Designing a minibinder against an AidB-like acyl-CoA dehydrogenase

The target is an alkylation response protein AidB-like acyl-CoA dehydrogenase from Flavobacteriaceae: MPNFADINSGCLKMPEDSRHFPATAMQLLHEQSLLQINLPKKFRVNAERIPIYETLSKIGKCNLSAGRIYEGHLNAIKLIKDHGSESQKEYFFQEARIGRLFSVWNTEMSSEALTAQVSYSKLKLNGAKTFCSGGLQIDHAIITAEVDEDKQMLILPLKEYPKLIEDWSLWNPMGMKNSVSCRIDFSGLEVSSDLKLGKLNVYQQQPWFSGGAMRFAAVQFGGAEALMLSAIDHLNAQNKSSDPYQQQRMGTMAILIESGKFWLQKAQKIDDNQKNYTSAEIVNFADMMRSAILNISEEILQLTERSIGVQGFMENHPMEQVYRDLKVYLKQPGPDLALKNVGAYTFDYYKK

The starting binder has 85 residues: GWKYIDEYLKRVKRRFKYLRDDFIENLKEIVEDSKRKGRSLEEMRKLFEKTFKDFEEDSKKQAEFFKKELPEVVKKFEEYERRKQ

Predicted complex (target, then binder):
Amino acid sequence: MPNFADINSGCLKMPEDSRHFPATAMQLLHEQSLLQINLPKKFRVNAERIPIYETLSKIGKCNLSAGRIYEGHLNAIKLIKDHGSESQKEYFFQEARIGRLFSVWNTEMSSEALTAQVSYSKLKLNGAKTFCSGGLQIDHAIITAEVDEDKQMLILPLKEYPKLIEDWSLWNPMGMKNSVSCRIDFSGLEVSSDLKLGKLNVYQQQPWFSGGAMRFAAVQFGGAEALMLSAIDHLNAQNKSSDPYQQQRMGTMAILIESGKFWLQKAQKIDDNQKNYTSAEIVNFADMMRSAILNISEEILQLTERSIGVQGFMENHPMEQVYRDLKVYLKQPGPDLALKNVGAYTFDYYKK
Amino acid sequence: GWKYIDEYLKRVKRRFKYLRDDFIENLKEIVEDSKRKGRSLEEMRKLFEKTFKDFEEDSKKQAEFFKKELPEVVKKFEEYERRKQ
């Protein structure tokens, strides 16, 4: 019944150069009871509470695409926990307990914004979502649809809609290929009103919305740690661990990785003690953490590139896939806005 | 063995419970809106008729979904019984 099941050996075998959903990795996460870690106690397999941010980083350390899908799954469970009716929670938490995969898909092109015409018992959908991580291998996808000027969450059982198609026209990145972040067109679907999750306009309700940034940052940090470890393995194999310039670069990397661990520890403390923090404090911390992990990760990318050189970019080198995956995954929306908001909060905080 | 069937029945029960809860809430909403908007009983009756029709369709769709799942549940039962031998 270990909380930190060892997933390293399974995750490293996922094919990279295909657009395959990482089914083996996600199955291992289910077998290790990790898909259930944020369920209410009644539905959890493990009696002990599992540290979420440490778990996210360990998964990202093994497989960033699986980590992306996994953090999306945890995000969806959180939204159901926060906004689901009692009968919805009973059903969906049982679905999660048996290993069903969840996702949250909000991103869209403005020309194809997802809208819903609502009657009492039905919604009629028009539009598409982009960057739908996990694609049609997801069992229950939370999507956001515009209803007049408001936003409604819907939790869609994808396997009940066989006409849905993965559109790969927008997902041809240099890395993260196995996150299967395709476009899905929902136009013409007529869905039951029972798929509505929560009231209008709750998706972006703070501070809970900012929790997603802490989770993707934790996965990204795992990738950064994996790069440093790959550099260590490479340099040891070359008998370069005594080279003073390699030692200096590794010293910088070690400090950066240690700093990232402190960010994850604080995130866990905040989640465990949310009542002790204002919404503004939690939102600011999330903006700080994602920005700090972005900086740590960008420096690690640069340093590992310099430490390993051209060999790290050969297709057979272990660093090559992690490097490409992390580069892509770090391109989350709004990094400049997050940093600007931290600055604004800081000026206000120290004004007194 | 039987644990796979028991789990399947829990899922069926819970799915139809939340479908039923939504149906009841839709009927309640129609009544409240009809009072607020001053709808005639005939207008409200037509909305009820549509809501009942939609519930029948949604229930049928869910029944068909679980019917399609049943062979896989049976396969898991059978695979478990073979390994136990």

The binder's first helix runs across the target's Tyr91, Ser87 and Asp194 toward a loop bearing Tyr120. Its second helix meets that loop too, along with the target's Lys122 and Glu160. All structures here are computed models, and every binding outcome is predicted from them, not measured. Each variant is built on and compared with the incumbent, the best design so far.

What happens with aspartate in place of the binder's Glu7 and alanine in place of Asp22? Predicted binding is improved, and this becomes the incumbent. Asp7 hydrogen-bonds to target Gln94 and rests against Ile98, both of which glutamate only grazes. Ala22 gives up hydrogen bonds to target Ser193 and the Asp194 backbone but stays against Asp194. Removing an acid beside an acid may help, though neither mutation is tested alone.

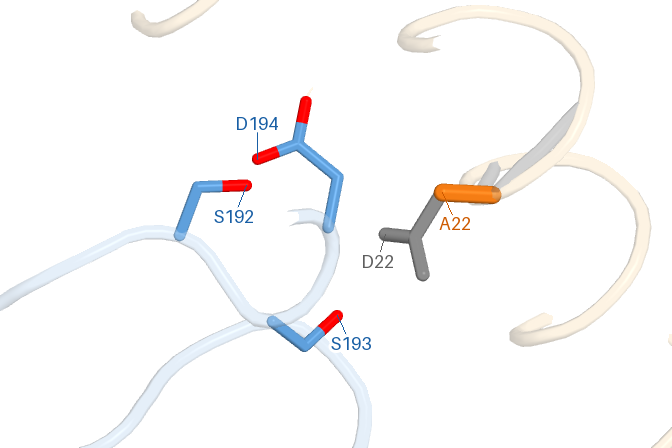
Alanine (orange) in place of Asp22 (gray), with target Ser192, Ser193 and Asp194 in blue. In every panel, a dashed line is a polar contact in that particular model; a bond that most other predictions lack is treated as absent in the text.

What about tryptophan in place of Leu47 and leucine in place of Asp54? This variant scores far below the incumbent. Position 47 still lies against target Tyr120, but leucine cannot keep aspartate's hydrogen bond to target Ser121. The binder's Asn26 and Glu29 also lose hold of Tyr120, suggesting a disturbance along the loop.

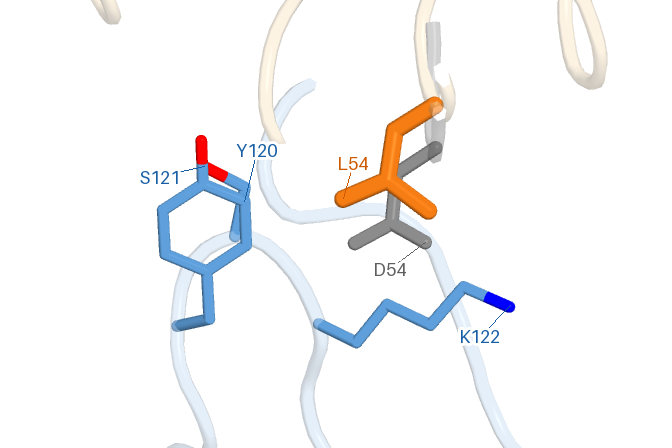
Leucine in place of Asp54, beside target Tyr120, Ser121 and Lys122.

How does the binder fare with tyrosine in place of Arg15 and asparagine in place of Lys50? Predicted binding is sharply reduced, and the model cannot place the binder reliably. In the incumbent, Arg15 leans on target Tyr91 and pairs with Asp194, while Lys50 hardly reaches the target, so losing arginine is the likelier cause.

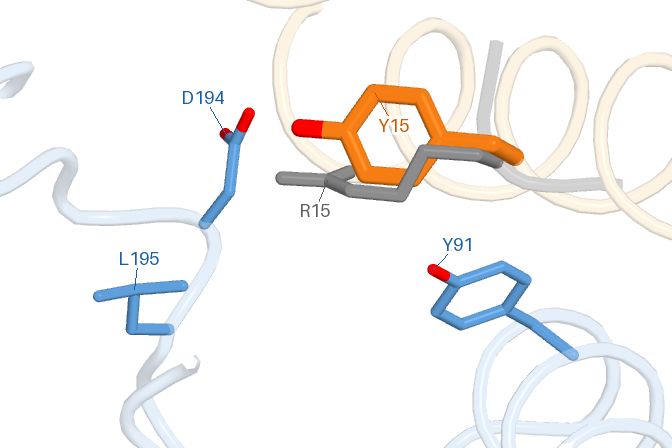
Tyrosine in place of Arg15, near target Tyr91, Asp194 and Leu195.

What follows from glutamate back in place of Asp7, with methionine in place of Tyr18? The pair is predicted to stabilize the complex, and both are carried forward. Met18 keeps tyrosine's contacts with target Ser87, Gln88, Tyr91, Phe92 and Asp194, minus a backbone hydrogen bond. Glu7 loses the bond to target Gln94, while binder Arg15 gains a salt bridge to target Glu160. Flexible methionine may fit this patch more comfortably, but its share is not isolated.

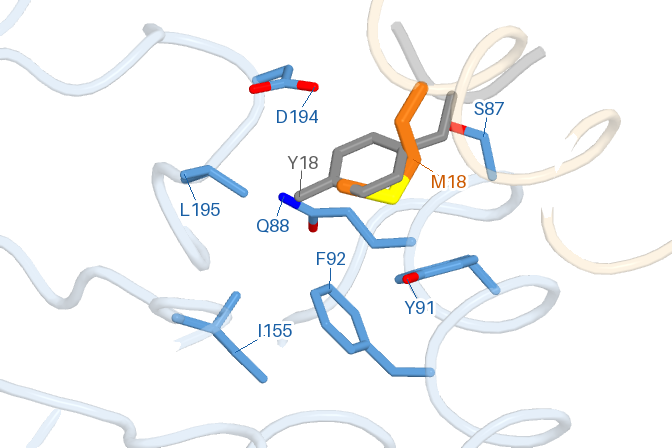
Methionine in place of Tyr18, among target Ser87, Gln88, Tyr91, Phe92 and Asp194.

What if we put glutamine in place of Asp54 and asparagine in place of Lys61? Predicted binding is reduced. Gln54 stays against target Ser121 and Lys122 but loses the Ser121 hydrogen bond, and binder Glu57 no longer pairs with Lys122. Position 61 has no lasting target contact either way, which points toward position 54.

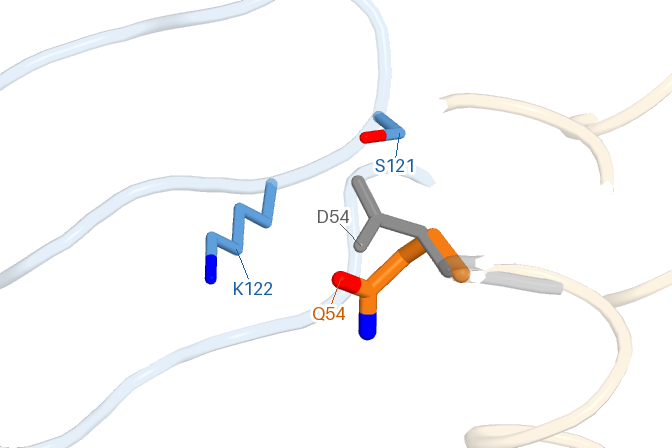
Glutamine in place of Asp54, beside target Ser121 and Lys122.

And histidine in place of Lys17, with leucine in place of Asp54? The variant scores below the incumbent. His17 keeps little of lysine's contact with target Ser87. Leu54 again lacks the bond to target Ser121, and binder Asn26 and Glu29 again release target Tyr120. The repetition suggests that Asp54 helps seat the binder on this loop.

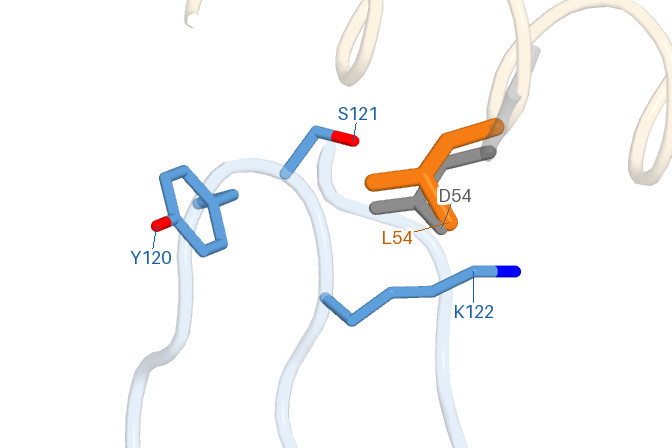
Leucine in place of Asp54, with target Tyr120, Ser121 and Lys122.

What would you expect from phenylalanine in place of Asn26 and aspartate in place of Glu57? They are predicted to destabilize the complex. Phe26 touches target Tyr120 and Ser121 but cannot reproduce asparagine's hydrogen bonds to Ser193 and the Tyr120 backbone. The shorter Asp57 loses the salt bridge to target Lys122. Either loss could matter.

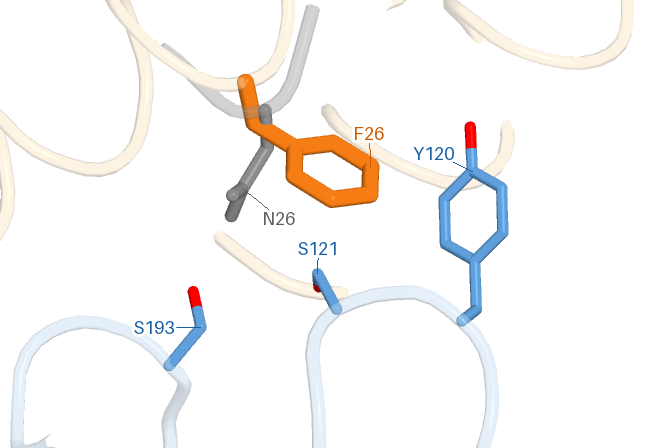
Phenylalanine in place of Asn26, near target Tyr120, Ser121 and Ser193.

How about arginine in place of Met18 and glutamate in place of Asp54? Predicted binding is greatly reduced, with no trustworthy arrangement of the complex to inspect. We can only infer that a charge suits the target's Tyr91 and Phe92 patch poorly, that a longer acid fits badly beside its Ser121, or both.

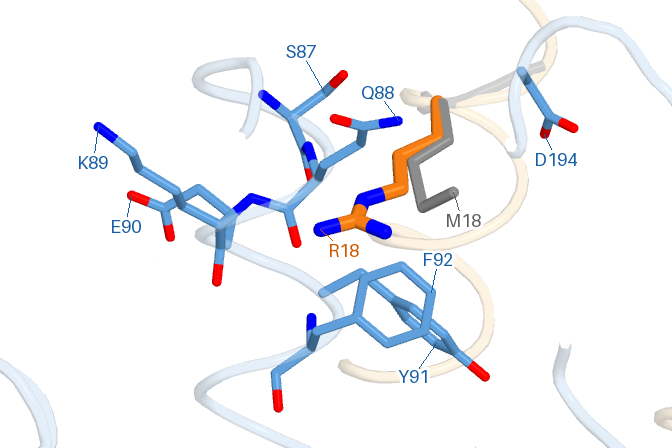
Arginine in place of Met18, overlaid on the incumbent's pose, near target Gln88, Tyr91, Phe92 and Asp194.

What comes of glutamine in place of Glu29 and methionine in place of Arg39? Predicted binding is essentially unchanged, so the incumbent stays. Gln29 still rests on target Tyr120, while Met39 gives up arginine's hydrogen bond to that residue. That bond appears dispensable, at least in this pairing.

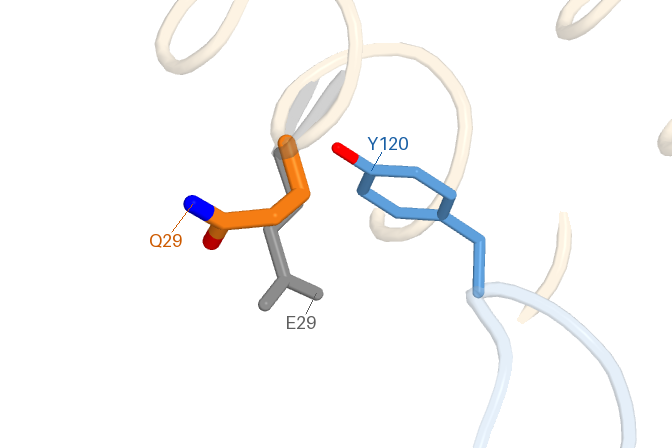
Glutamine in place of Glu29, beside target Tyr120.

Where does a variant land with tyrosine in place of Arg15 and alanine in place of Phe65? It scores below the incumbent. Tyr15 keeps contact with target Tyr91 but trades salt bridges with Glu160 and Asp194 for a hydrogen bond to Asp194. Ala65 reaches target Glu160 but no longer Lys159. Lost charge pairing and lost bulk may both contribute.

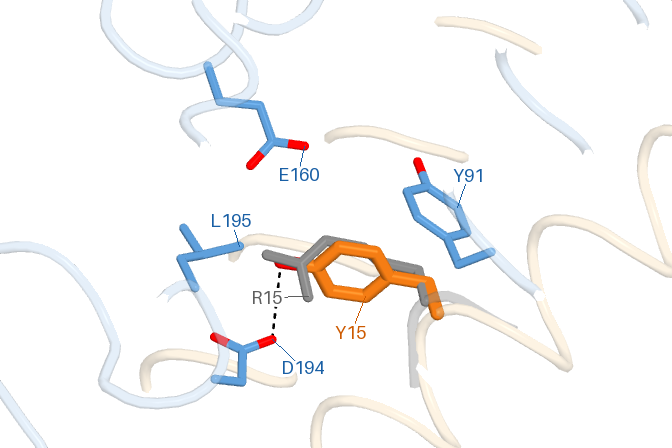
Tyrosine in place of Arg15, near target Tyr91, Glu160 and Asp194.

What is the effect of leucine in place of Met18 and tyrosine in place of Phe65? Predicted binding is reduced. Tyr65 preserves the contacts with target Lys159 and Glu160, but the shorter, branched Leu18 misses target Tyr91 and Phe92. Binder Leu19 also leaves target Asp194, and binder Glu57 loses its salt bridge, so the cost may be spread out.

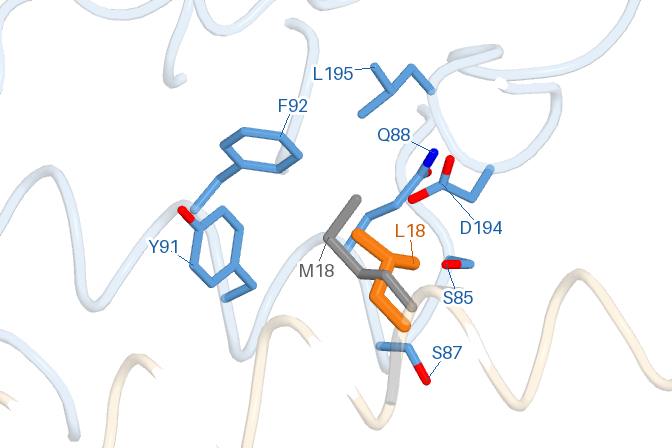
Leucine in place of Met18, among target Ser87, Gln88, Tyr91, Phe92 and Asp194.

What if leucine in place of Met18 comes instead with phenylalanine in place of Asp58? This scores about level with the incumbent, which is retained. Here Leu18 does reach target Tyr91. Phe58 exchanges a salt bridge to target Lys122 and a hydrogen bond to Ser192 for packing against those residues, Glu190 and Val191. That packing may offset a cost of leucine, or both mutations may be nearly neutral here.

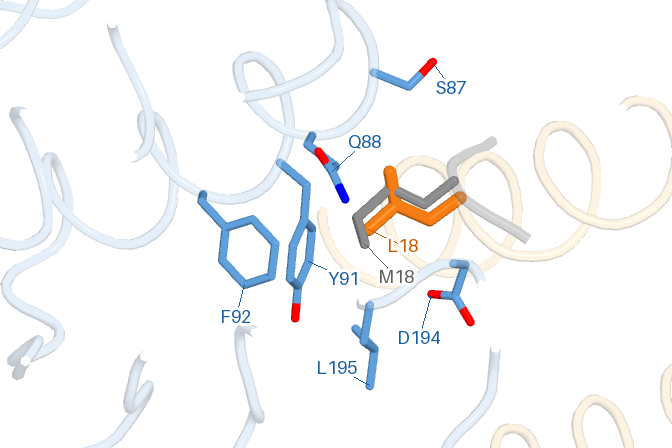
Leucine in place of Met18, with target Ser87, Gln88, Tyr91, Phe92 and Asp194.

How does the complex respond to leucine in place of Arg14 and glutamine in place of Phe77? Predicted binding is improved, and both mutations are kept. Leu14 gives up a salt bridge to target Glu90 and a hydrogen bond to Gln94, yet nestles against both and Tyr91. Binder Glu7 and Lys10 settle onto target Ile98 and Gln94, respectively. Nonpolar packing plausibly helps, although position 77, with no persistent target contact, could act through the fold.

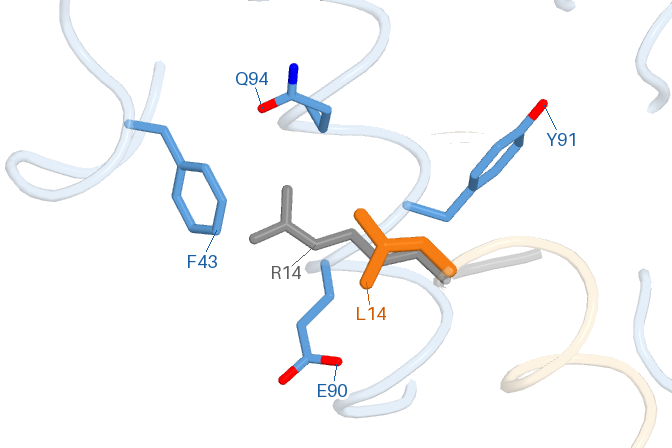
Leucine in place of Arg14, near target Glu90, Tyr91 and Gln94.

What about glutamine in place of Arg15 and threonine in place of Lys50? These are predicted to destabilize the complex. Gln15 remains against target Tyr91 but forms no salt bridge to Glu160 or Asp194, while position 50 stays peripheral. Every variant lacking Arg15 falls behind, which suggests that its charge matters.

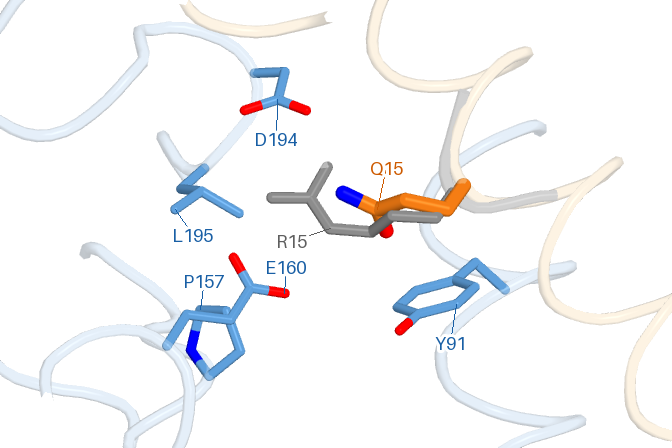
Glutamine in place of Arg15, near target Tyr91, Glu160 and Asp194.

The best design overall carries Leu14, Met18, Ala22 and Gln77, with Glu7 restored. Its interface is modeled with confidence, and it scores far above the start in predicted binding: GWKYIDEYLKRVKLRFKMLRDAFIENLKEIVEDSKRKGRSLEEMRKLFEKTFKDFEEDSKKQAEFFKKELPEVVKKQEEYERRKQ

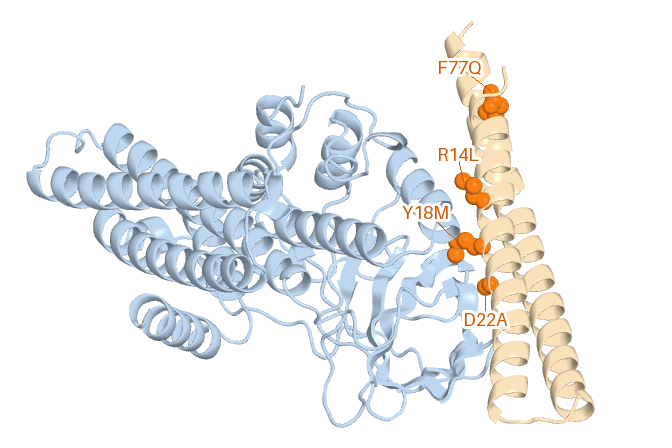
The final complex, with the target pale blue, the binder pale orange and side chains that differ from the start as orange spheres.

So what does this target want from a binder? On the first helix, the predictions favor nonpolar side chains around target Tyr91, with leucine at 14 and flexible methionine at 18. They favor arginine at 15 to bridge target Glu160 and Asp194, and a small neutral residue at 22. Around the target's Tyr120 to Lys122, they favor precise polar partners: the binder's Asn26 and Asp54 for hydrogen bonds, and Glu57 for a salt bridge. Phenylalanine remains the preferred choice at 65, while positions 29, 39 and 58 appear more tolerant.

Because the mutations come in pairs, these preferences are inferences. Within that limit, the predictions argue against removing the charge at 15, introducing one at 18, or exchanging the short polar side chains at 26 and 54 for longer or greasier ones.